Interviewer: The starting design is an 81-residue minibinder against the energy transducer TonB from Rheinheimera sp.

Target: MKKSCLLLVSAIISSSACSNLNQSSEIEYLDLVGDKEAVESYWVVDRVVVPGYPATAGKNGISGCVEFTLIIDANGKPQNMAVIKSFPGSTFNKKAYEALRKFRWAPGASNTQKQPVLTTIQLDFTTQKSVNHAEAYSACKI

Starting binder: VSRDRIITFRSPSGRYEITLDRREDTATIRNLATGRTYRVDFPPGWADLIGHPDRIAVSNRTPAFYLDDPDRPPLGFRIRL

Co-folded model of the target and the binder:
């Protein structure tokens, strides 16, 4: 009898391993990657920060882009920002990150629950006389 | 030549009103159809290089900002939300 109760308690006590889920449950989100209309219905941009242009890239006529995944949290702030595409190399990553972390969103009119969402954002950096325009067009569509 | 600190103009599409503060390096973008607004912060000194309606493109999901100074190479920034 005690041995059978112990096994059931062990199975129930694996619910104390569920306490590790508190960290993952702090940002519950709806995955809206690829659905920009749905993102806009939940969250509308409220503050945009234009990044600085990297000095050597501007001087050398280099254009490019950085694309992030991010969560828009319940306070309209960017969380879990990760680069998923960048060109050329990491040239624009720092300036893009410094700007995007300062972006803010307001809830859409029907988003009374302030539902966090996962989305993507691409930041484009262009010069008029780009020496890498064909490559930048191929990589970034700019 | 004296330049106004605060200027207001419409985007080329006519869908947005831009209010630019050249001293603070900020803008307010107003969607004229919805009345919704958002703020744009520029790098220091950039807002003074923006000030003509033909030099800013704004859309719902792809706002773009271009420096258009005849004495400098043009730089652009675009967001794909």
């Amino acid at each position: 009898m005690k041995k059978s109760c112990l096994l059931l308690v062990s199975a129930i006590i694996s619910s104390s391993a569920c306490s590790n889920l508190n960290q993952s449950s702090e940002i519950e989100y709806l995955d809206l990657v690829g659905d920009k209309e749905a993102v806009e219905s939940y969250w509308v941009v409220d503050r945009v920060v234009v990044p600085g242009y990297p000095a050597t890239a501007g001087k050398n006529g280099i254009s490019g882009c950085v694309e992030f995944t991010l969560i828009i949290d319940a306070n309209g702030k960017p969380q879990n920002m990760a680069v998923i595409k960048s060109f050329p190399g990491s040239t624009f990553n720092k300036k893009a990150y410094e700007a995007l972390r300062k972006f803010r969103w307001a809830p859409g009119a029907s988003n009374t629950q302030k539902q966090p969402v996962l989305t993507t954002i691409q930041l484009d950096f262009t010069t008029q006389k780009s020496v890498n325009h064909a490559e930048a067009y191929s990589a970034c569509k700019i | 030549v004296s330049r106004d600190r605060i200027i207001t103009f419409r985007s080329p599409s006519g869908r947005y009103e831009i209010t630019l503060d050249r001293r603070e390096d900020t803008a307010t973008i107003r969607n004229l159809a919805t009345g919704r607004t958002y703020r744009v912060d520029f790098p220091p000194g950039w807002a003074d290089l923006i000030g003509h309606p033909d030099r800013i493109a704004v859309s719902n999901r792809t706002p773009a900002f271009y420096l258009d100074d005849p004495d400098r190479p043009p730089l652009g920034f675009r967001i794909r939300l």

How does it sit?

Designer: Two binder strands pair with the target's backbone, one along target Asp46 to Val50, the other along target Gln122 to Thr126. Hydrophobic side chains cover the surface between them. All structures and binding outcomes here are computed, and none has been measured.

Interviewer: The first trial makes Phe65Trp and Arg80Val in the binder. Phe65 touches target Val50, while Arg80 pairs with target Gln122 and salt-bridges Asp124. What's the binding verdict?

Designer: Unfavorable: weaker predicted binding. Neither new residue keeps a steady contact, and the pose shifts. Added bulk or lost polar bonds could be responsible. The start remains the parent, the design that receives further edits.

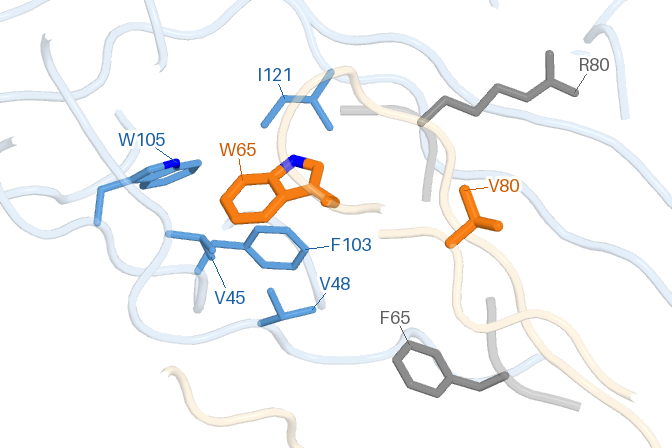
Arg80Val and Phe65Trp, with the old binder overlaid on the new pose: old side chains gray, new orange, and target Val45, Val48 and Phe103 blue. Dashes in these pictures mark polar contacts in a single prediction; the text counts only contacts that most of the models share.

Interviewer: Are Arg36Trp and Leu81Phe likely to hurt? Arg36 grazes target Val44, and Leu81 rests on target Val45 and Ile121.

Designer: No, they are predicted to help, and this becomes the parent. Trp36 covers target Val44, Asp46 and Ala106 and hydrogen-bonds to Val45's backbone. Phe81 adds target Phe103 and Trp105. Both plausibly bury more hydrophobic surface.

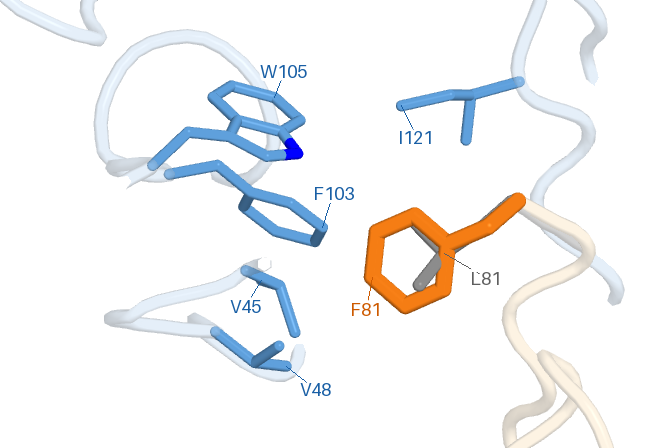
Leu81Phe beside target Val45, Phe103, Trp105 and Ile121.

Interviewer: Pro43 touches target Val50, and Arg78 holds target Asp124 through backbone and charge. Are Pro43Ala and Arg78Pro an improvement or a regression?

Designer: A large predicted regression. Both positions lose steady contact, and the pose changes. Proline lacks a backbone NH, so it probably disrupts strand pairing at 78, though Ala43 may contribute.

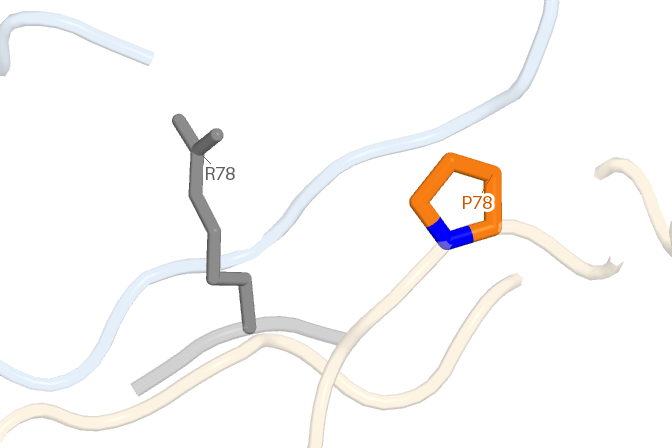
Arg78Pro, with the old binder overlaid on the new pose and no target residue near enough to draw.

Interviewer: Would Phe77Tyr and Arg78Glu raise or lower binding? Phe77 lies against target Val50, Pro51, Leu123 and Phe125, next to Arg78's salt bridge.

Designer: Lower it, the predictions suggest. Tyr77 keeps only target Val50 and Pro51. Glu78 retains backbone pairing but puts negative charge beside target Asp124, which likely repels it.

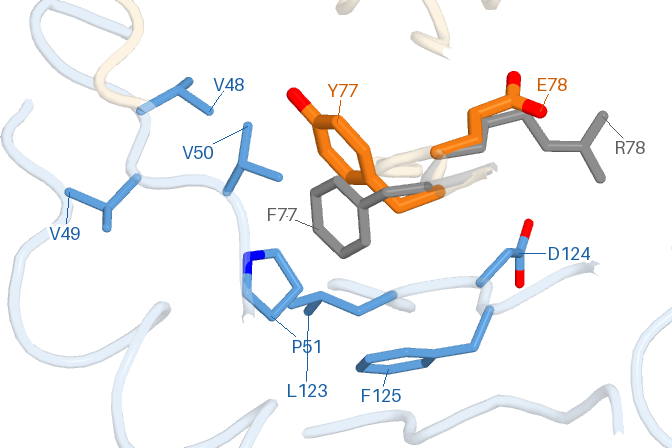
Phe77Tyr and Arg78Glu near target Val50, Pro51 and Asp124.

Interviewer: Leu75 contacts target Tyr53 and Thr127, and Phe81 fills the target's pocket around Phe103. Is the Leu75Asn, Phe81Val variant stronger or weaker than the parent?

Designer: Weaker, as modelled. Asn75 only brushes target Thr126 and Thr127, and Val81 only brushes target Lys36 and Thr120. Both seem to give up useful hydrophobic packing.

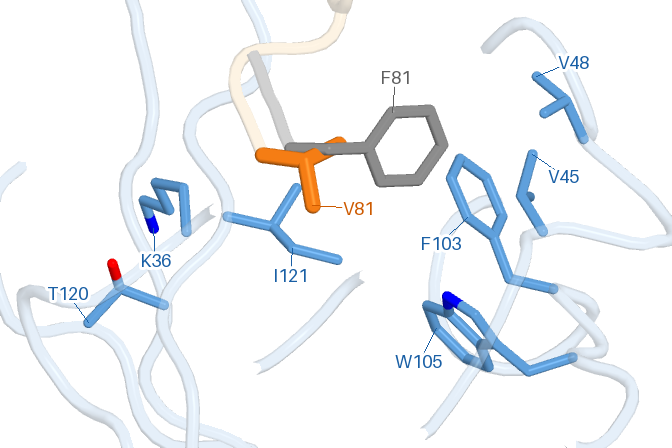
Phe81Val with target Lys36, Val45, Phe103 and Thr120.

Interviewer: What would you anticipate from Arg39Ser and Phe77Met? Arg39 pairs with target Asp46 and Val48 near the like-charged Arg47, and Phe77 spans both target strands.

Designer: Essentially no predicted change, so the parent stays. Ser39 keeps the pairing, removes the charge and adds a hydrogen bond to target Asp46's backbone. Met77 trades target Leu123 for Tyr53. Gains and losses may cancel.

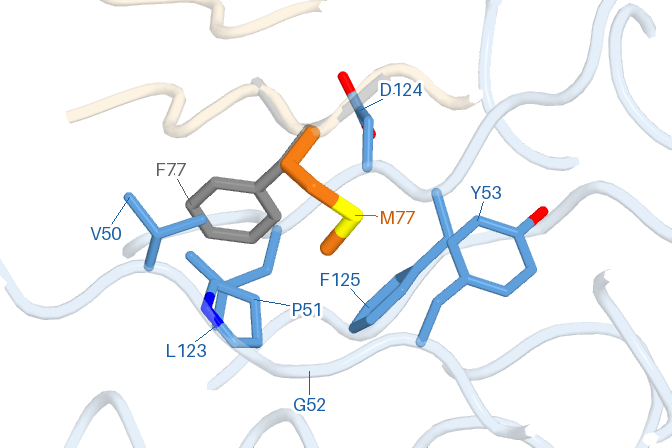
Phe77Met among target Val50, Pro51, Tyr53 and Phe125.

Interviewer: Val40 touches target Val48, while Arg61 leans on target Lys36 and salt-bridges Glu40. What's the verdict on Val40Ile and Arg61Lys?

Designer: Unfavorable: weaker computed binding. Ile40 keeps its contact, and Lys61 keeps the salt bridge but leaves target Lys36. Such small differences don't clearly explain the result.

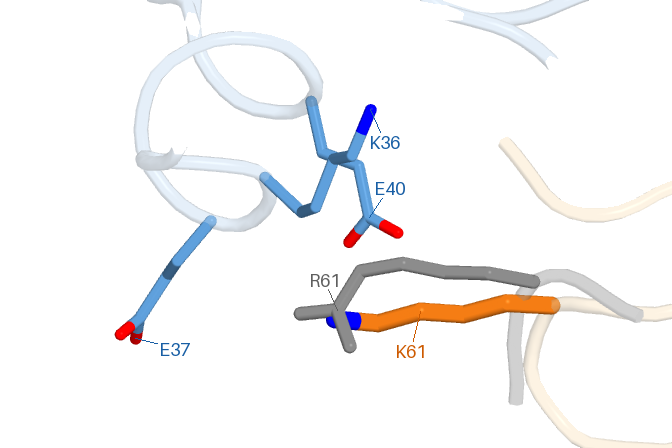
Arg61Lys beside target Lys36, Glu37 and Glu40.

Interviewer: Trp36 covers the target's Val44 patch, and Phe81 its Phe103 pocket. Are Trp36Arg and Phe81Arg likely to hurt?

Designer: Yes, they are predicted to. Arg36 retains only target Val44, and Arg81 leaves the pocket for a salt bridge with target Glu40. That charge pair apparently cannot replace the lost packing.

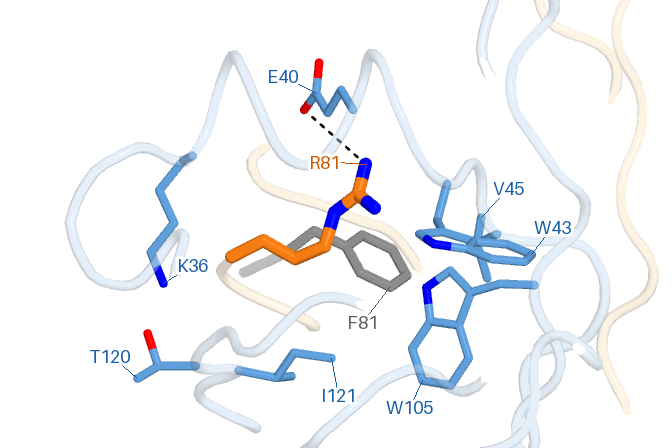
Phe81Arg with target Glu40, Val45 and Trp105.

Interviewer: Gly76 hydrogen-bonds to target Thr126, and Phe77 reaches from target Val50 to Leu123. Are Gly76Thr and Phe77Ile an improvement or a regression?

Designer: Neither; the prediction is on par, and the parent stays. Thr76 preserves backbone pairing, while Ile77 exchanges target Leu123 for Tyr53. Position 77 seems to manage without a ring.

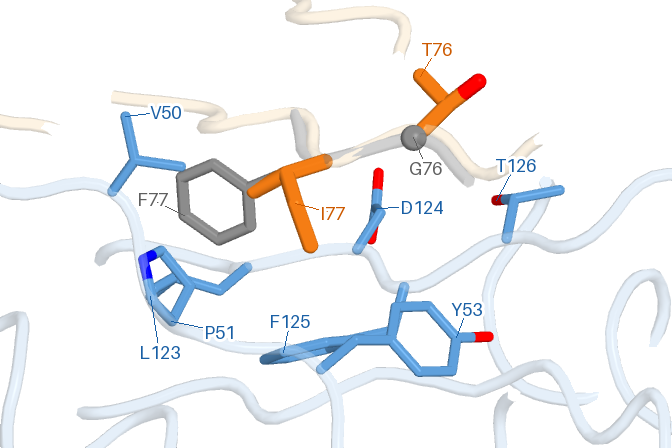
Phe77Ile and Gly76Thr near target Val50, Tyr53 and Thr126.

Interviewer: Would Phe65Leu and Ile79Trp raise or lower binding? Phe65 meets target Val50, and Ile79 meets target Val48, Phe103 and Leu123.

Designer: They are expected to lower it. Leu65 hardly reaches target Val50. Trp79 adds target Val45 and Ile121, but binder Phe81 moves off Val45 toward the target's Glu40. The larger ring may crowd its neighbor.

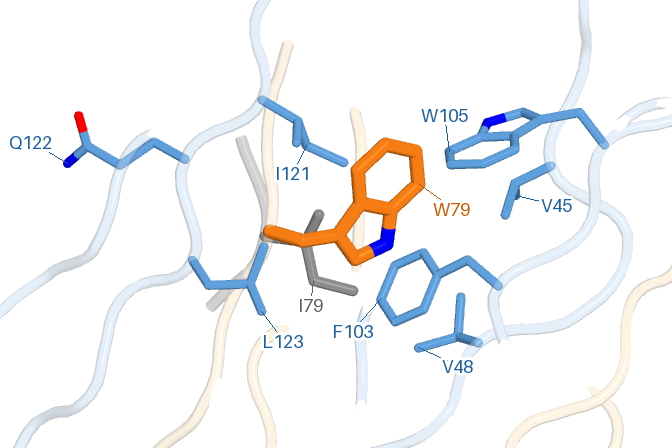
Ile79Trp among target Val45, Val48, Phe103 and Ile121.

Interviewer: Trp46 rests on target Val50, and Arg61 on target Lys36 and Glu40. Is the Trp46Asn, Arg61Tyr variant stronger or weaker?

Designer: Far weaker, by prediction. Asn46 has no steady contact, Tyr61 just grazes target Tyr53, and binder Pro74 loses its backbone pairing with target Gln128. Removing both an aromatic contact and a salt bridge probably loosens the wider interface.

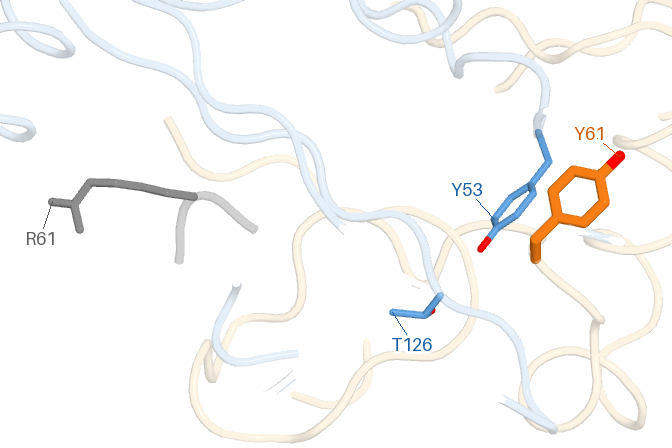
Arg61Tyr near target Tyr53 and Thr126, with the old binder overlaid on the new pose.

Interviewer: Both Trp46 and Phe77 touch target Val50. What would you anticipate from Trp46Phe and Phe77Ile?

Designer: Essentially no change in modelled binding, so neither is kept. Phe46 lies on target Gly52, and Ile77 holds target Val50 and Pro51. Staying hydrophobic may suffice here despite some lost contacts.

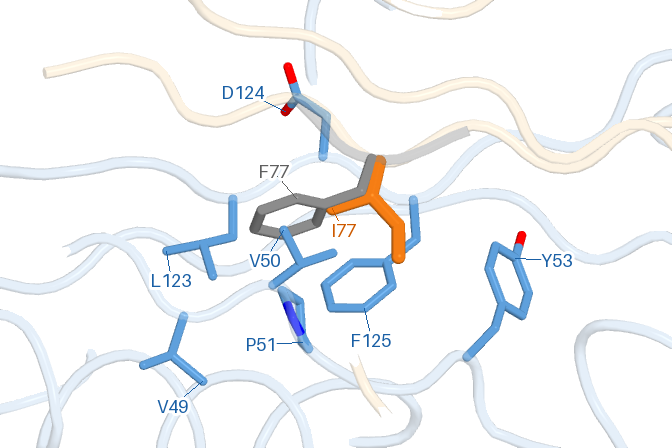
Phe77Ile with target Val50, Pro51 and Leu123.

Interviewer: What's the verdict on Phe65Leu and Arg80Gln? Phe65 covers target Val50, while Arg80 salt-bridges target Asp124 and bonds to the backbone of Cys140 and Lys141.

Designer: Very unfavorable: much weaker predicted binding. Leu65 has no steady contact. Gln80 hydrogen-bonds to target Gln122, Asp124 and Cys140, but loses Lys141 and the salt bridge. The charge may matter, though this trial cannot separate it from the lost ring.

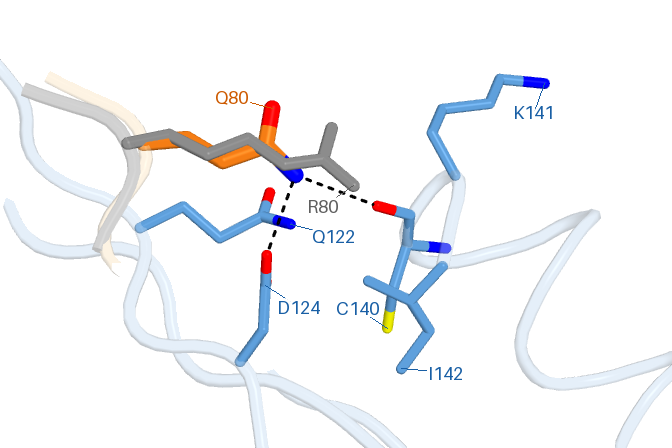
Arg80Gln beside target Gln122, Asp124, Cys140 and Lys141.

Interviewer: Gly76 pairs with target Thr126, and Phe81 sits against target Val45 and Phe103. Are Gly76Lys and Phe81Tyr likely to hurt?

Designer: Yes, that is the prediction. Lys76 keeps the pairing. Tyr81 hydrogen-bonds to target Trp105 but leaves Val45 and Phe103 for Lys36, Val39 and Glu40. Its hydroxyl may suit the hydrophobic pocket poorly.

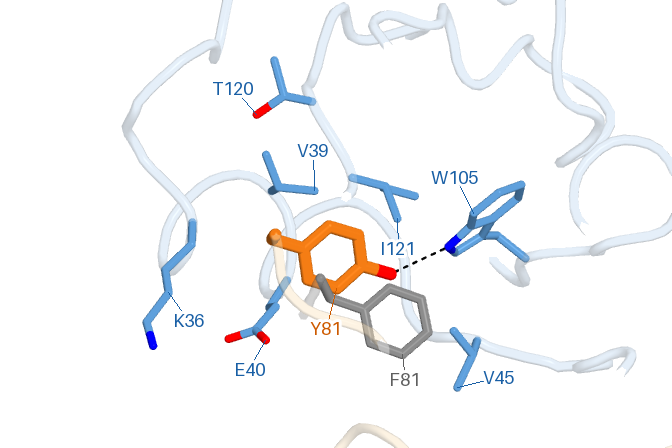
Phe81Tyr with target Lys36, Val39, Glu40 and Trp105.

Interviewer: Phe42 and Phe65 both press against target Val50. Are Phe42Leu and Phe65Ile an improvement or a regression?

Designer: A large computed regression. Leu42 still meets target Val50, but Ile65 scarcely does, and binder Arg61 loses packing against the target. The rings may help hold this binder face in shape.

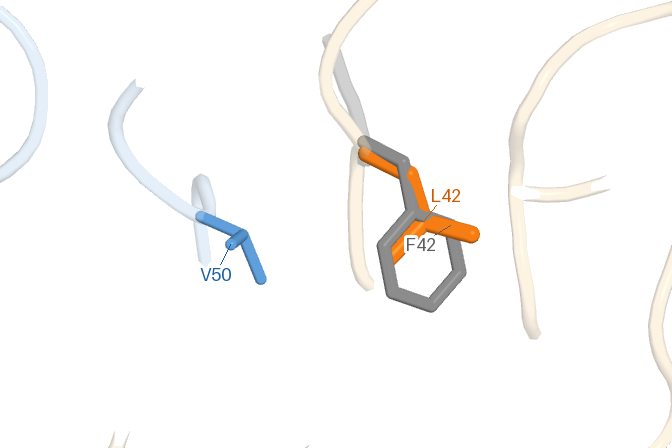
Phe42Leu beside target Val50.

Interviewer: Would Trp36Lys and Ile79Phe raise or lower binding? Trp36 covers the target's Val44 patch, and Ile79 touches target Val48, Phe103 and Leu123.

Designer: Lower it, as modelled. Lys36 has no steady contact. Phe79 gains target Val45 and Ile121 while binder Phe81 leaves Val45, just as with Trp79, which again suggests crowding.

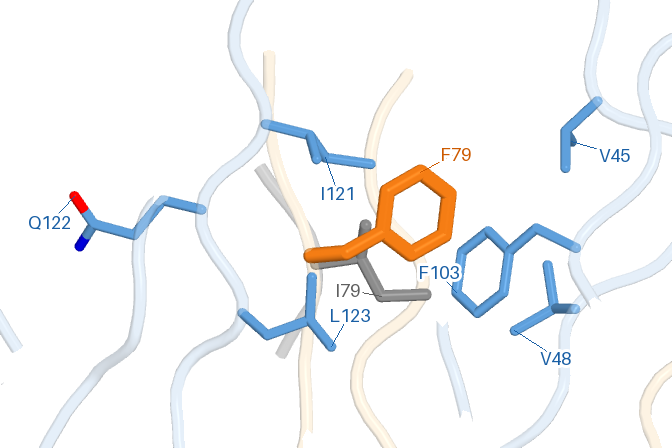
Ile79Phe among target Val45, Phe103, Ile121 and Leu123.

Interviewer: Trp46 touches target Val50, and Phe81 touches target Val45, Phe103, Trp105 and Ile121. Is the Trp46Tyr, Phe81Leu variant stronger or weaker?

Designer: Stronger, by prediction, and it becomes the parent. Tyr46 lies on target Gly52 and hydrogen-bonds to Tyr53's backbone. Leu81 keeps target Val45 and Phe103, and its backbone bonds to target Lys36. The new hydrogen bonds may explain the gain, but neither edit is isolated.

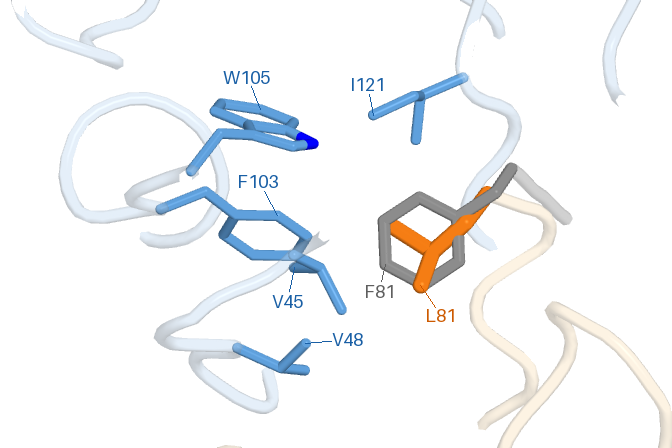
Phe81Leu with target Val45, Phe103, Trp105 and Ile121.

Interviewer: Which design is best overall?

Designer: That one. It differs from the start by Arg36Trp and Trp46Tyr, with position 81 back at leucine.

Final binder: VSRDRIITFRSPSGRYEITLDRREDTATIRNLATGWTYRVDFPPGYADLIGHPDRIAVSNRTPAFYLDDPDRPPLGFRIRL

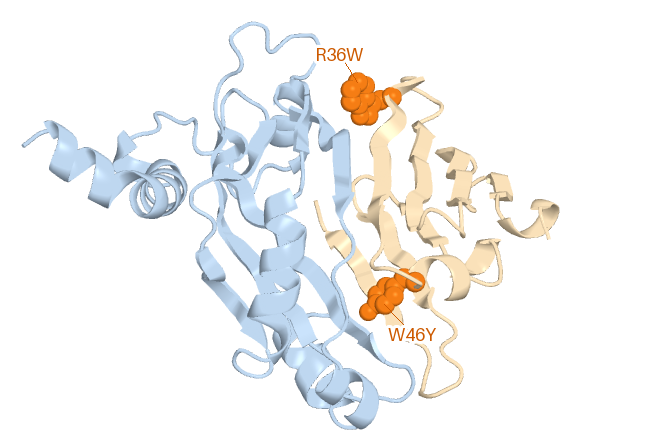
The final complex, target pale blue and binder pale orange, with side chains that differ from the start as orange spheres.

Interviewer: What does this target want from a binder?

Designer: The predictions favor backbone pairing through binder positions 39, 41, 76, 78 and 80, with hydrophobic packing between the strands. Because the edits come in pairs, individual preferences are inferences.

They favor tryptophan at 36, phenylalanines at 42 and 65 over target Val50, and an aromatic at 46, with tyrosine in the best design. Position 77 accepts phenylalanine, methionine or isoleucine, while isoleucine at 79 leaves room for leucine or phenylalanine at 81. Arginines suit 61, facing target Glu40, and 78 and 80, facing target Asp124.

They argue against proline or negative charge at 78, large rings at 79, a small polar residue at 46 or 75, and a short, charged or hydroxyl-bearing side chain at 81.